# Binder design problems on a minor capsid protein: a greasy strand face with charged neighbors

The target is a minor capsid protein from the Bacillus cereus group, possibly one domain of it. The site to be covered is mostly strands, and its chemistry is mixed. Phe116, Val117, Ile126, Leu68 and Met130 offer greasy surface, while Arg45, Glu118 and Gln66 sit among them with charge or polarity, and backbone groups along the strands can take hydrogen bonds. A binder must bury the first kind of surface without leaving the second kind unsatisfied.

The starting design is a 90-residue helical minibinder. Its helix 1 and helix 3 lie against the site, and the loop after helix 1 also touches it. Nothing here was tested at the bench: structures and outcomes alike are computed by a prediction model.

Target sequence: MIEVIDYLMNHIKTKLSSTIVYAPIKVDTLEIGTVSSPKKSIALRLIPSPSGAQYLEGELINRSFQLLTKSPNQKEALASCEAITKELRKLTKGQQPQINNELKITIFEVYVEPAFVEITEAKEYIYTAMFRAEILEN

Starting binder sequence: NDDTEEDKKIAAALSKVVKKIGKKLLKLLQGPIPEESVKELKKEIKKVKKALKKTKGQKGKKVKELRQMLKNQLKLGKALVEMSEAALNQ

Each round applies its edits to the template, the best design so far. The starting design is the first template.

## Round 1: p.Asn72Phe

Estimate whether p.Asn72Phe, in helix 3 of the binder, improves, impairs, or maintains binding.

Result: It likely impairs binding, by the model's estimate. Asn72 only grazes the target's Phe116 in the template, and the model cannot place Phe72 reliably. One possible reason is that the phenyl ring gives up the polar amide beside a strand with backbone groups to satisfy. The template stays as it is.

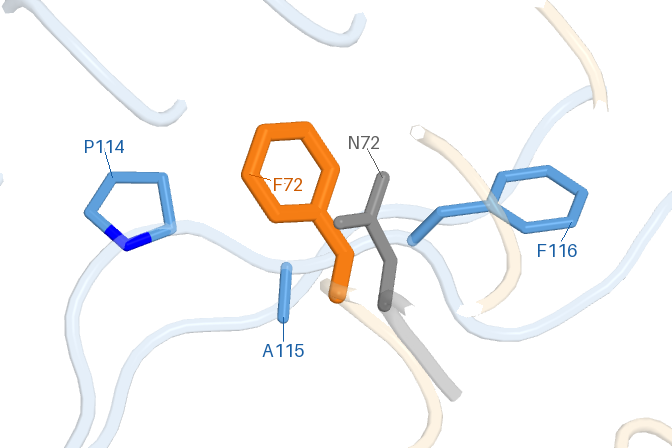
Close-up of p.Asn72Phe, with the old side chain gray, the new one orange, and the target's Pro114, Ala115 and Phe116 blue. Only one of the repeated predictions is pictured each time, with dashes for its possible hydrogen bonds; only those that persist from model to model count as bonds in the text.

## Round 2: p.Leu26Gln

Does p.Leu26Gln, in helix 1, strengthen or weaken the complex with the target?

Result: It is predicted to weaken it. Leu26 rests against the target's Val117 and Ile126, both greasy. Gln26 has no dependable modelled position, so its contacts can't be read. A polar amide probably suits these two neighbors less well than leucine does. The edit is dropped.

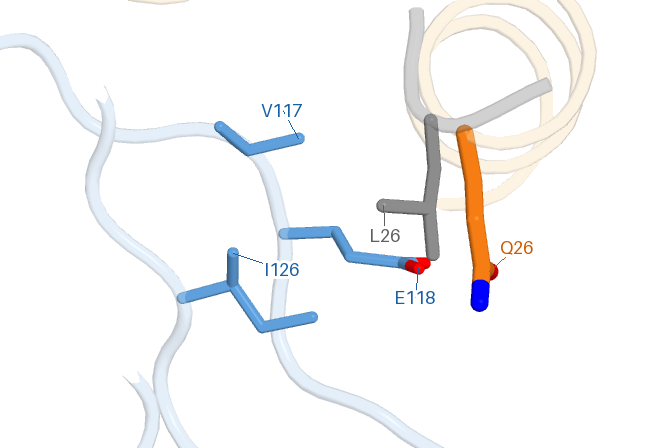
Close-up of p.Leu26Gln with the target's Val117, Glu118 and Ile126.

## Round 3: p.Lys23Tyr

Choose one label for p.Lys23Tyr, in helix 1: beneficial, detrimental, or neutral.

Result: Detrimental, according to the prediction. Lys23 hydrogen-bonds to the target's Glu118 through its backbone, which tyrosine also has, so that contact alone doesn't explain the loss. Removing a positive charge near an acidic residue may contribute, but the placement of Tyr23 is too uncertain to check. The template is unchanged.

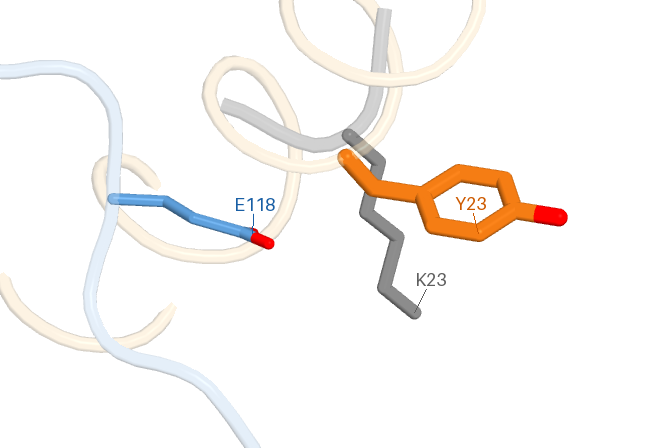
Close-up of p.Lys23Tyr with the target's Glu118.

## Round 4: p.Asn72Gln

Does p.Asn72Gln, in helix 3, hurt the binder's binding?

Result: No, it helps, and by a large predicted margin. Asn72 merely grazes the target's Phe116. Gln72 lies against Ala115 and Phe116, and its side chain hydrogen-bonds to the backbone of Phe116. The likely reason is length: glutamine keeps the amide but carries it further. Gln72 joins the template.

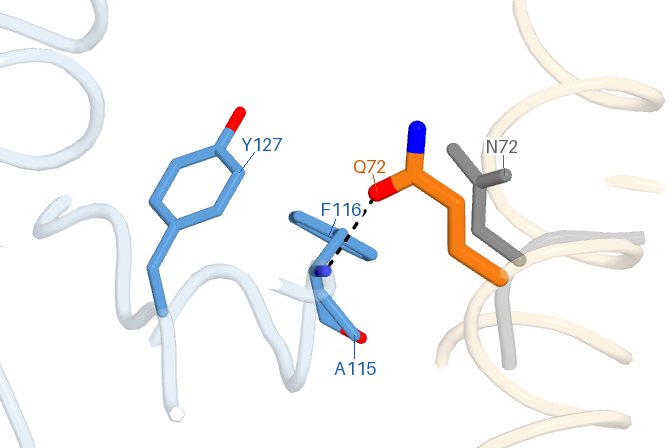
Close-up of p.Asn72Gln with the target's Ala115, Phe116 and Tyr127.

## Round 5: p.Leu29Phe

Estimate whether p.Leu29Phe, in helix 1, improves, impairs, or maintains binding.

Result: It likely impairs binding, with a large predicted drop. Leu29 packs against the target's Gln66, Leu68, Val117 and Thr128, and its backbone hydrogen-bonds to Arg45. Phe29 keeps all of these except Thr128. Next door, the binder's Gln30 loses its hydrogen bond to the backbone of the target's Leu30 and its contact with Leu68, while Leu76 gains Met130. The bulkier ring may be crowding its surroundings. Leu29 stays.

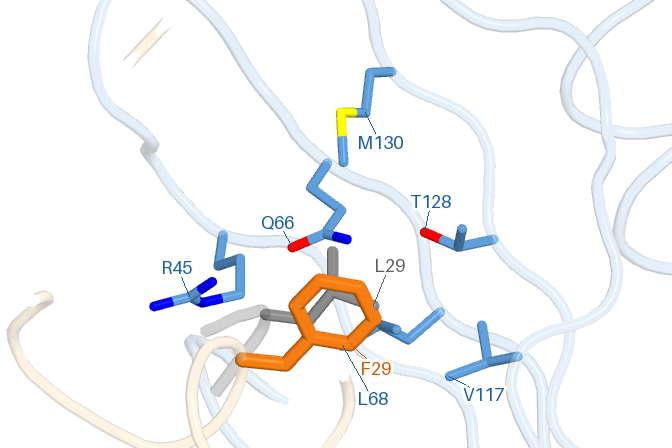
Close-up of p.Leu29Phe with the target's Arg45, Gln66, Leu68, Val117, Thr128 and Met130.

## Round 6: p.Leu25Phe, p.Ile33Val and p.Gln73Arg

Do p.Leu25Phe (helix 1), p.Ile33Val (loop) and p.Gln73Arg (helix 3) together strengthen or weaken the complex with the target?

Result: Together they are predicted to weaken it. Phe25 now packs on the target's Val117, which Leu25 only brushed. Arg73 keeps Gln73's contacts with Phe116 and the backbone of Val117, and adds a salt bridge with Glu118. Val33, like Ile33, makes only a glancing contact. Against these gains, Lys23 loses its backbone bond to Glu118, Leu26 leaves Val117 and Val18 leaves Phe116. The new contacts may come at the expense of older ones, but the edits can't be judged separately. None is kept.

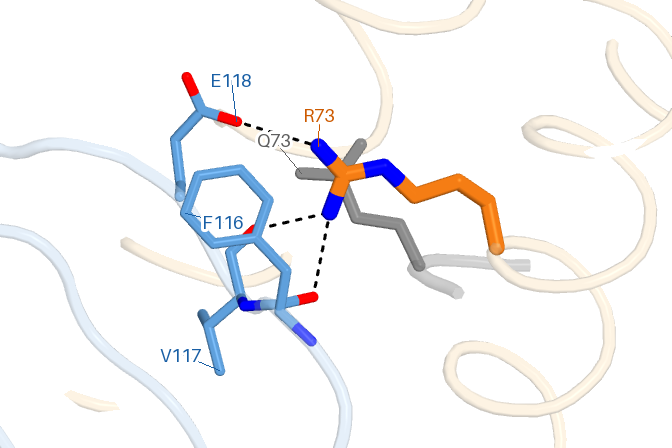
Close-up of p.Gln73Arg with the target's Phe116, Val117 and Glu118.

## Round 7: p.Leu76Phe

Choose one label for p.Leu76Phe, in helix 3: beneficial, detrimental, or neutral.

Result: Detrimental, as modelled. Leu76 touches the target's Thr128, whereas Phe76 reaches Gln66, Val117, Thr128 and Met130. Even so, helix 1 loses ground: Lys23 gives up its backbone bond to Glu118, Leu26 its contact with Val117, and Leu29 its contact with Thr128. The larger ring perhaps takes space that helix 1 was using. Leu76 is retained.

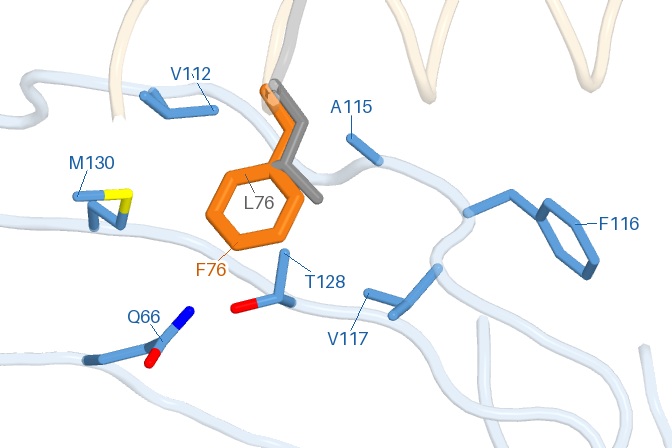
Close-up of p.Leu76Phe with the target's Gln66, Val112, Ala115, Phe116, Val117, Thr128 and Met130.

## Round 8: p.Gly22Arg, p.Gln30Phe and p.Gln73Ala

Do p.Gly22Arg, p.Gln30Phe (both helix 1) and p.Gln73Ala (helix 3) hurt the binder's binding?

Result: Yes, the set is predicted to hurt binding badly. Arg22 gains contact with the target's Phe116 and Glu118. Phe30 still touches the target's Leu30 but loses Leu68 and the hydrogen bond to Leu30's backbone. Ala73 holds nothing steadily, where Gln73 packed on Phe116 and bonded to the backbone of Val117. The binder also shifts on the target. Losing two polar side chains that hydrogen-bond to backbone is a plausible cause, though the shares can't be separated. The template stands.

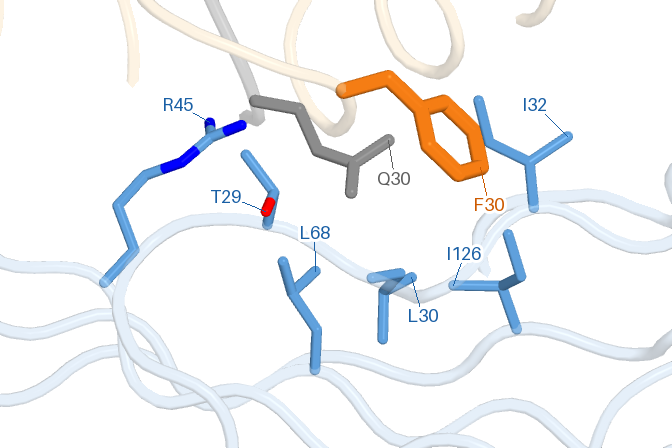
Close-up of p.Gln30Phe with the target's Thr29, Leu30, Ile32, Arg45, Leu68 and Ile126.

## Round 9: p.Lys19Ser, p.Leu29Lys and p.Ile33Phe

Estimate whether p.Lys19Ser, p.Leu29Lys (both helix 1) and p.Ile33Phe (loop) together improve, impair, or maintain binding.

Result: They likely impair it, with a large predicted loss. Ser19 grazes the target's Glu118 just as Lys19 did, and Phe33 gains Pro48. Lys29, however, keeps only a faint touch on Arg45 in place of leucine's broad packing. The backbone bond from Gly31 to Arg45 also goes, as do Gln30's contacts. Placing a positive charge near Arg45 may well be unfavorable, but three edits changed at once. All are discarded.

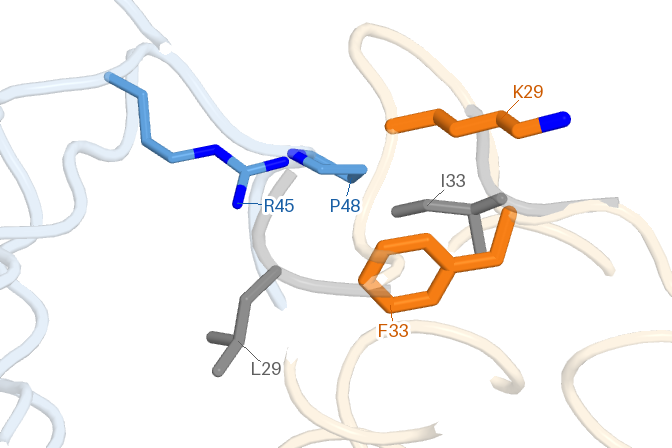
Close-up of p.Leu29Lys and p.Ile33Phe, the old binder laid onto the new pose, with the target's Arg45 and Pro48.

## Round 10: p.Gln30Tyr

Does p.Gln30Tyr, at the end of helix 1, strengthen or weaken the complex with the target?

Result: The model expects it to weaken it. Gln30 hydrogen-bonds to the backbone of the target's Leu30 and packs on Leu30 and Leu68. Tyr30 keeps Leu68 and gains Arg45, but loses the rest. Nearby, Leu28 drops its backbone bond to Arg45, and Leu29 leaves Leu68 and Thr128. The larger aromatic side chain seems a poor replacement for the compact amide. Gln30 remains.

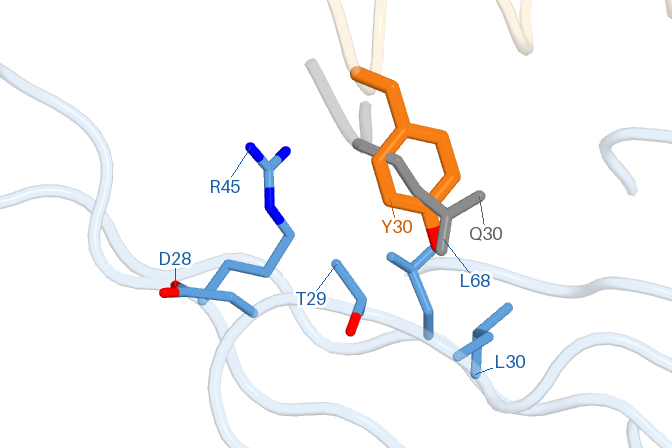
Close-up of p.Gln30Tyr with the target's Asp28, Thr29, Leu30, Arg45 and Leu68.

## Round 11: p.Leu29His, p.Gln73Asp and p.Ala79Gly

Choose one label for p.Leu29His (helix 1), p.Gln73Asp and p.Ala79Gly (both helix 3) as a set: beneficial, detrimental, or neutral.

Result: Detrimental, and strongly so in the prediction. No reliable arrangement emerges for any of the new residues. What is at stake is clear from the template: Leu29's packing, and Gln73's contacts with the target's Phe116 and Val117. Polar histidine probably suits Leu29's greasy neighbors poorly, but the set doesn't show which edit costs most. The template is kept.

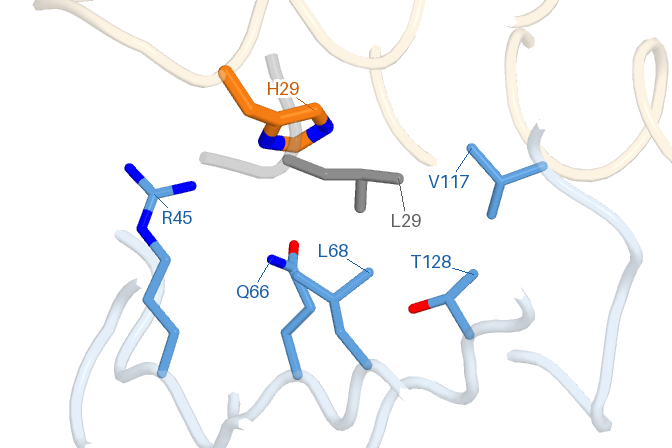
Close-up of p.Leu29His, the variant laid onto the earlier design's pose, with the target's Arg45, Gln66, Leu68, Val117 and Thr128.

## Round 12: p.Leu26Met, p.Ala79Val and p.Ala87Ile

Do p.Leu26Met (helix 1), p.Ala79Val and p.Ala87Ile (both helix 3) hurt the binder's binding?

Result: No, the set is predicted to help. Met26 keeps the target's Val117 and Ile126 and adds Glu118. Val79 packs on Tyr111 and Val112, which Ala79 only skimmed, and Ile87 just reaches Pro48. There are losses too: the backbone bonds of Lys23 to Glu118 and Leu28 to Arg45, and Gln72's contact with Ala115. Added nonpolar bulk may outweigh them, though no single edit can claim the gain. All three join Gln72 in the template.

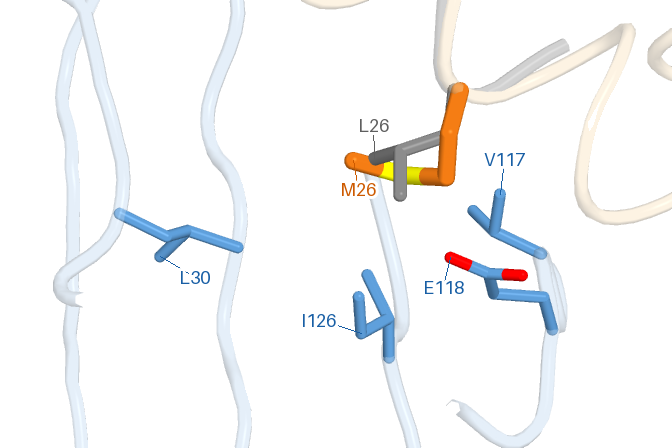
Close-up of p.Leu26Met with the target's Leu30, Val117, Glu118 and Ile126.

## Round 13: p.Pro34Glu

Estimate whether p.Pro34Glu, in the loop after helix 1, improves, impairs, or maintains binding.

Result: It likely improves binding, on the model's reckoning. Neither Pro34 nor Glu34 has a steady contact with the target. Elsewhere, Met26 gains Leu68, Leu28 regains its backbone bond to Arg45 and Gln30 gains Thr29, while Leu29 loses a backbone bond to Gln66. How a residue away from the interface brings this about isn't evident from the contacts. Glu34 enters the template.

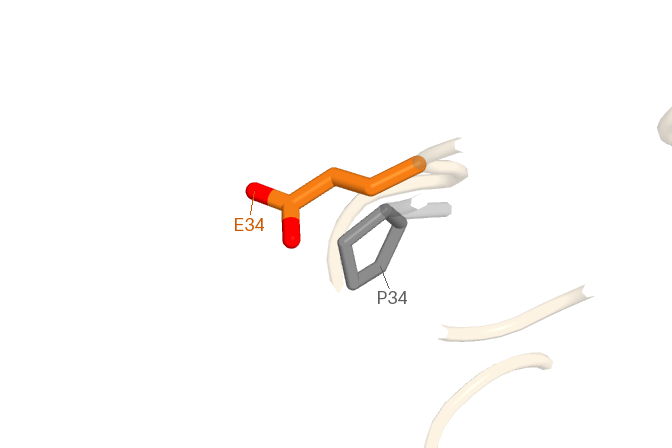
Close-up of p.Pro34Glu, with no target residue close enough to be drawn.

## Round 14: p.Lys23Leu, p.Leu29Glu and p.Leu76Met

Do p.Lys23Leu, p.Leu29Glu (both helix 1) and p.Leu76Met (helix 3) together strengthen or weaken the complex with the target?

Result: They are predicted to weaken it severely. In this template Lys23 forms a salt bridge with the target's Glu121, Leu29 packs on Gln66 and Val117, and Leu76 touches Thr128. None of the replacements settles into a trustworthy position. Leu23 cannot form that salt bridge, which may be part of the cost, but the edits aren't tested apart. The template holds.

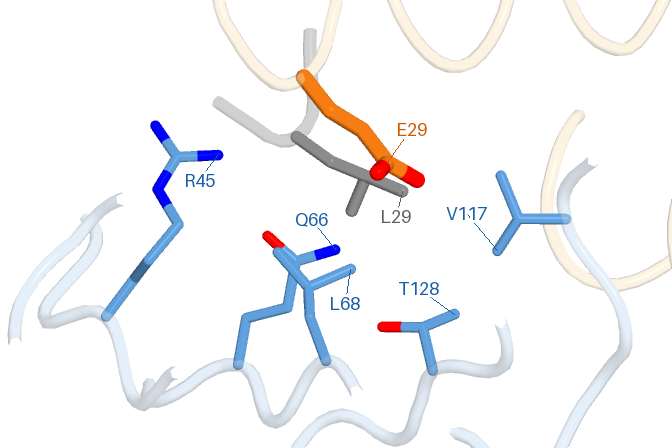
Close-up of p.Leu29Glu with the target's Arg45, Gln66, Leu68, Val117 and Thr128.

## Round 15: p.Gln73Gly

Choose one label for p.Gln73Gly, in helix 3: beneficial, detrimental, or neutral.

Result: Detrimental, with a large predicted effect. Gln73 packs on the target's Phe116 and its side chain hydrogen-bonds to the backbone of Val117. Gly73 barely meets Phe116, and a new contact between Ile87 and Pro48 doesn't make up for it. Glycine has no side chain to do glutamine's work, which is the likeliest reason. Gln73 is kept.

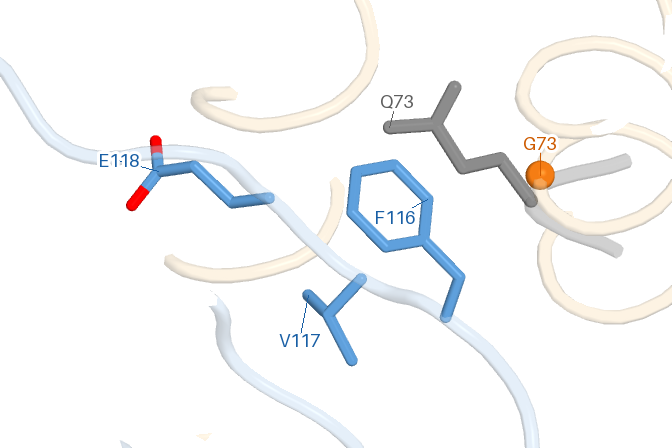
Close-up of p.Gln73Gly with the target's Phe116, Val117 and Glu118.

## Round 16: p.Leu29Gln

Does p.Leu29Gln, in helix 1, hurt the binder's binding?

Result: Yes, it is predicted to hurt binding greatly. The backbone bond to the target's Arg45 survives, and Gln29 gains a hydrogen bond to Gln66. Lost are the packing on Gln66 and Val117, Met26's contact with Leu68, Leu28's backbone bond to Arg45 and Gln30's contact with Thr29. One polar bond apparently doesn't repay the lost nonpolar packing. Leu29 stays in place.

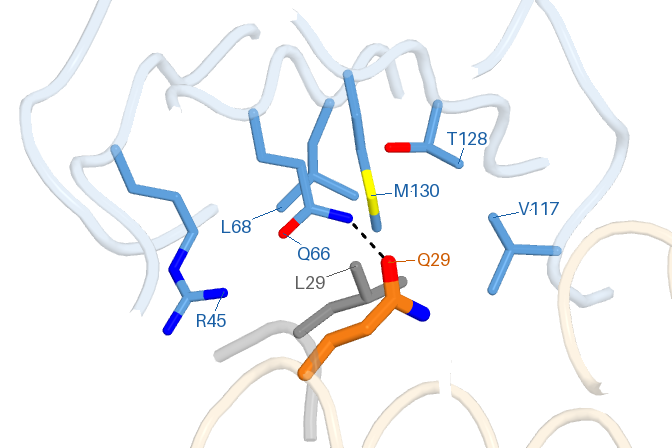
Close-up of p.Leu29Gln with the target's Arg45, Gln66, Leu68, Val117, Thr128 and Met130.

## Round 17: p.Leu25Lys

Estimate whether p.Leu25Lys, in helix 1, improves, impairs, or maintains binding.

Result: It likely impairs binding, and the computed loss is large. Leu25 packs on the target's Val117 in this template, while Lys25 has no position the model can vouch for. A charged side chain is probably a bad match for valine. The edit is not carried forward.

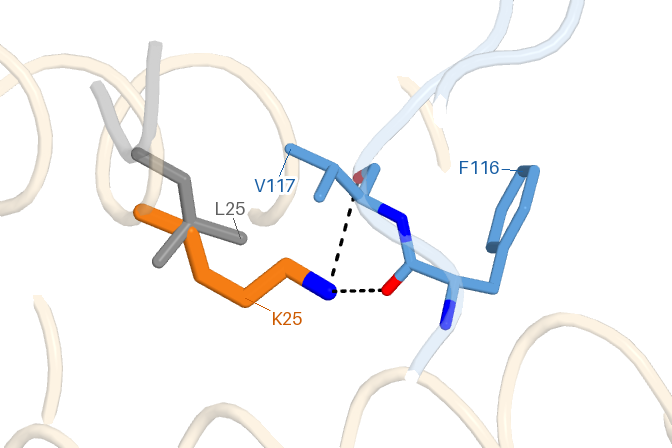
Close-up of p.Leu25Lys with the target's Phe116 and Val117.

## The best design

The best design is the template from Round 13. It carries p.Asn72Gln, p.Leu26Met, p.Ala79Val, p.Ala87Ile and p.Pro34Glu, and is predicted to bind far better than the starting design.

Final binder sequence: NDDTEEDKKIAAALSKVVKKIGKKLMKLLQGPIEEESVKELKKEIKKVKKALKKTKGQKGKKVKELRQMLKQQLKLGKVLVEMSEAILNQ

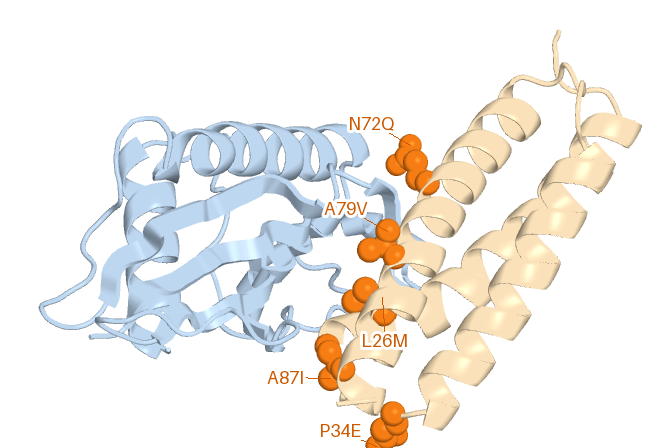
The whole final complex, with the target pale blue, the binder pale orange, and the side chains that differ from the start shown as orange spheres.

## What this target wants from a binder

In helix 1, the predictions favor nonpolar side chains facing Val117 and its neighbors. Leucine is the best residue tried at 29: phenylalanine and glutamine each fail alone, and lysine, histidine and glutamate fail in company. Position 25 should avoid lysine. Position 26 does worse with glutamine, while methionine appears in a favorable set.

In helix 3, glutamine is favored at 72 and 73, where its side chain both packs on Phe116 and hydrogen-bonds to strand backbone. Phenylalanine at 72 and glycine at 73 are both unfavorable. Gln30, at the end of helix 1, plays a similar part beside the target's Leu30, and tyrosine doesn't replace it well.

Lysine is the best choice tried at 23, near Glu118 and Glu121. Leucine is preferred to phenylalanine at 76, even though the ring makes more contacts, so gains at one position should be weighed against losses around it. Valine at 79 looks promising against Tyr111 and Val112, but its share of the credit is unproven. Glutamate at 34 is favored for reasons the contacts leave open.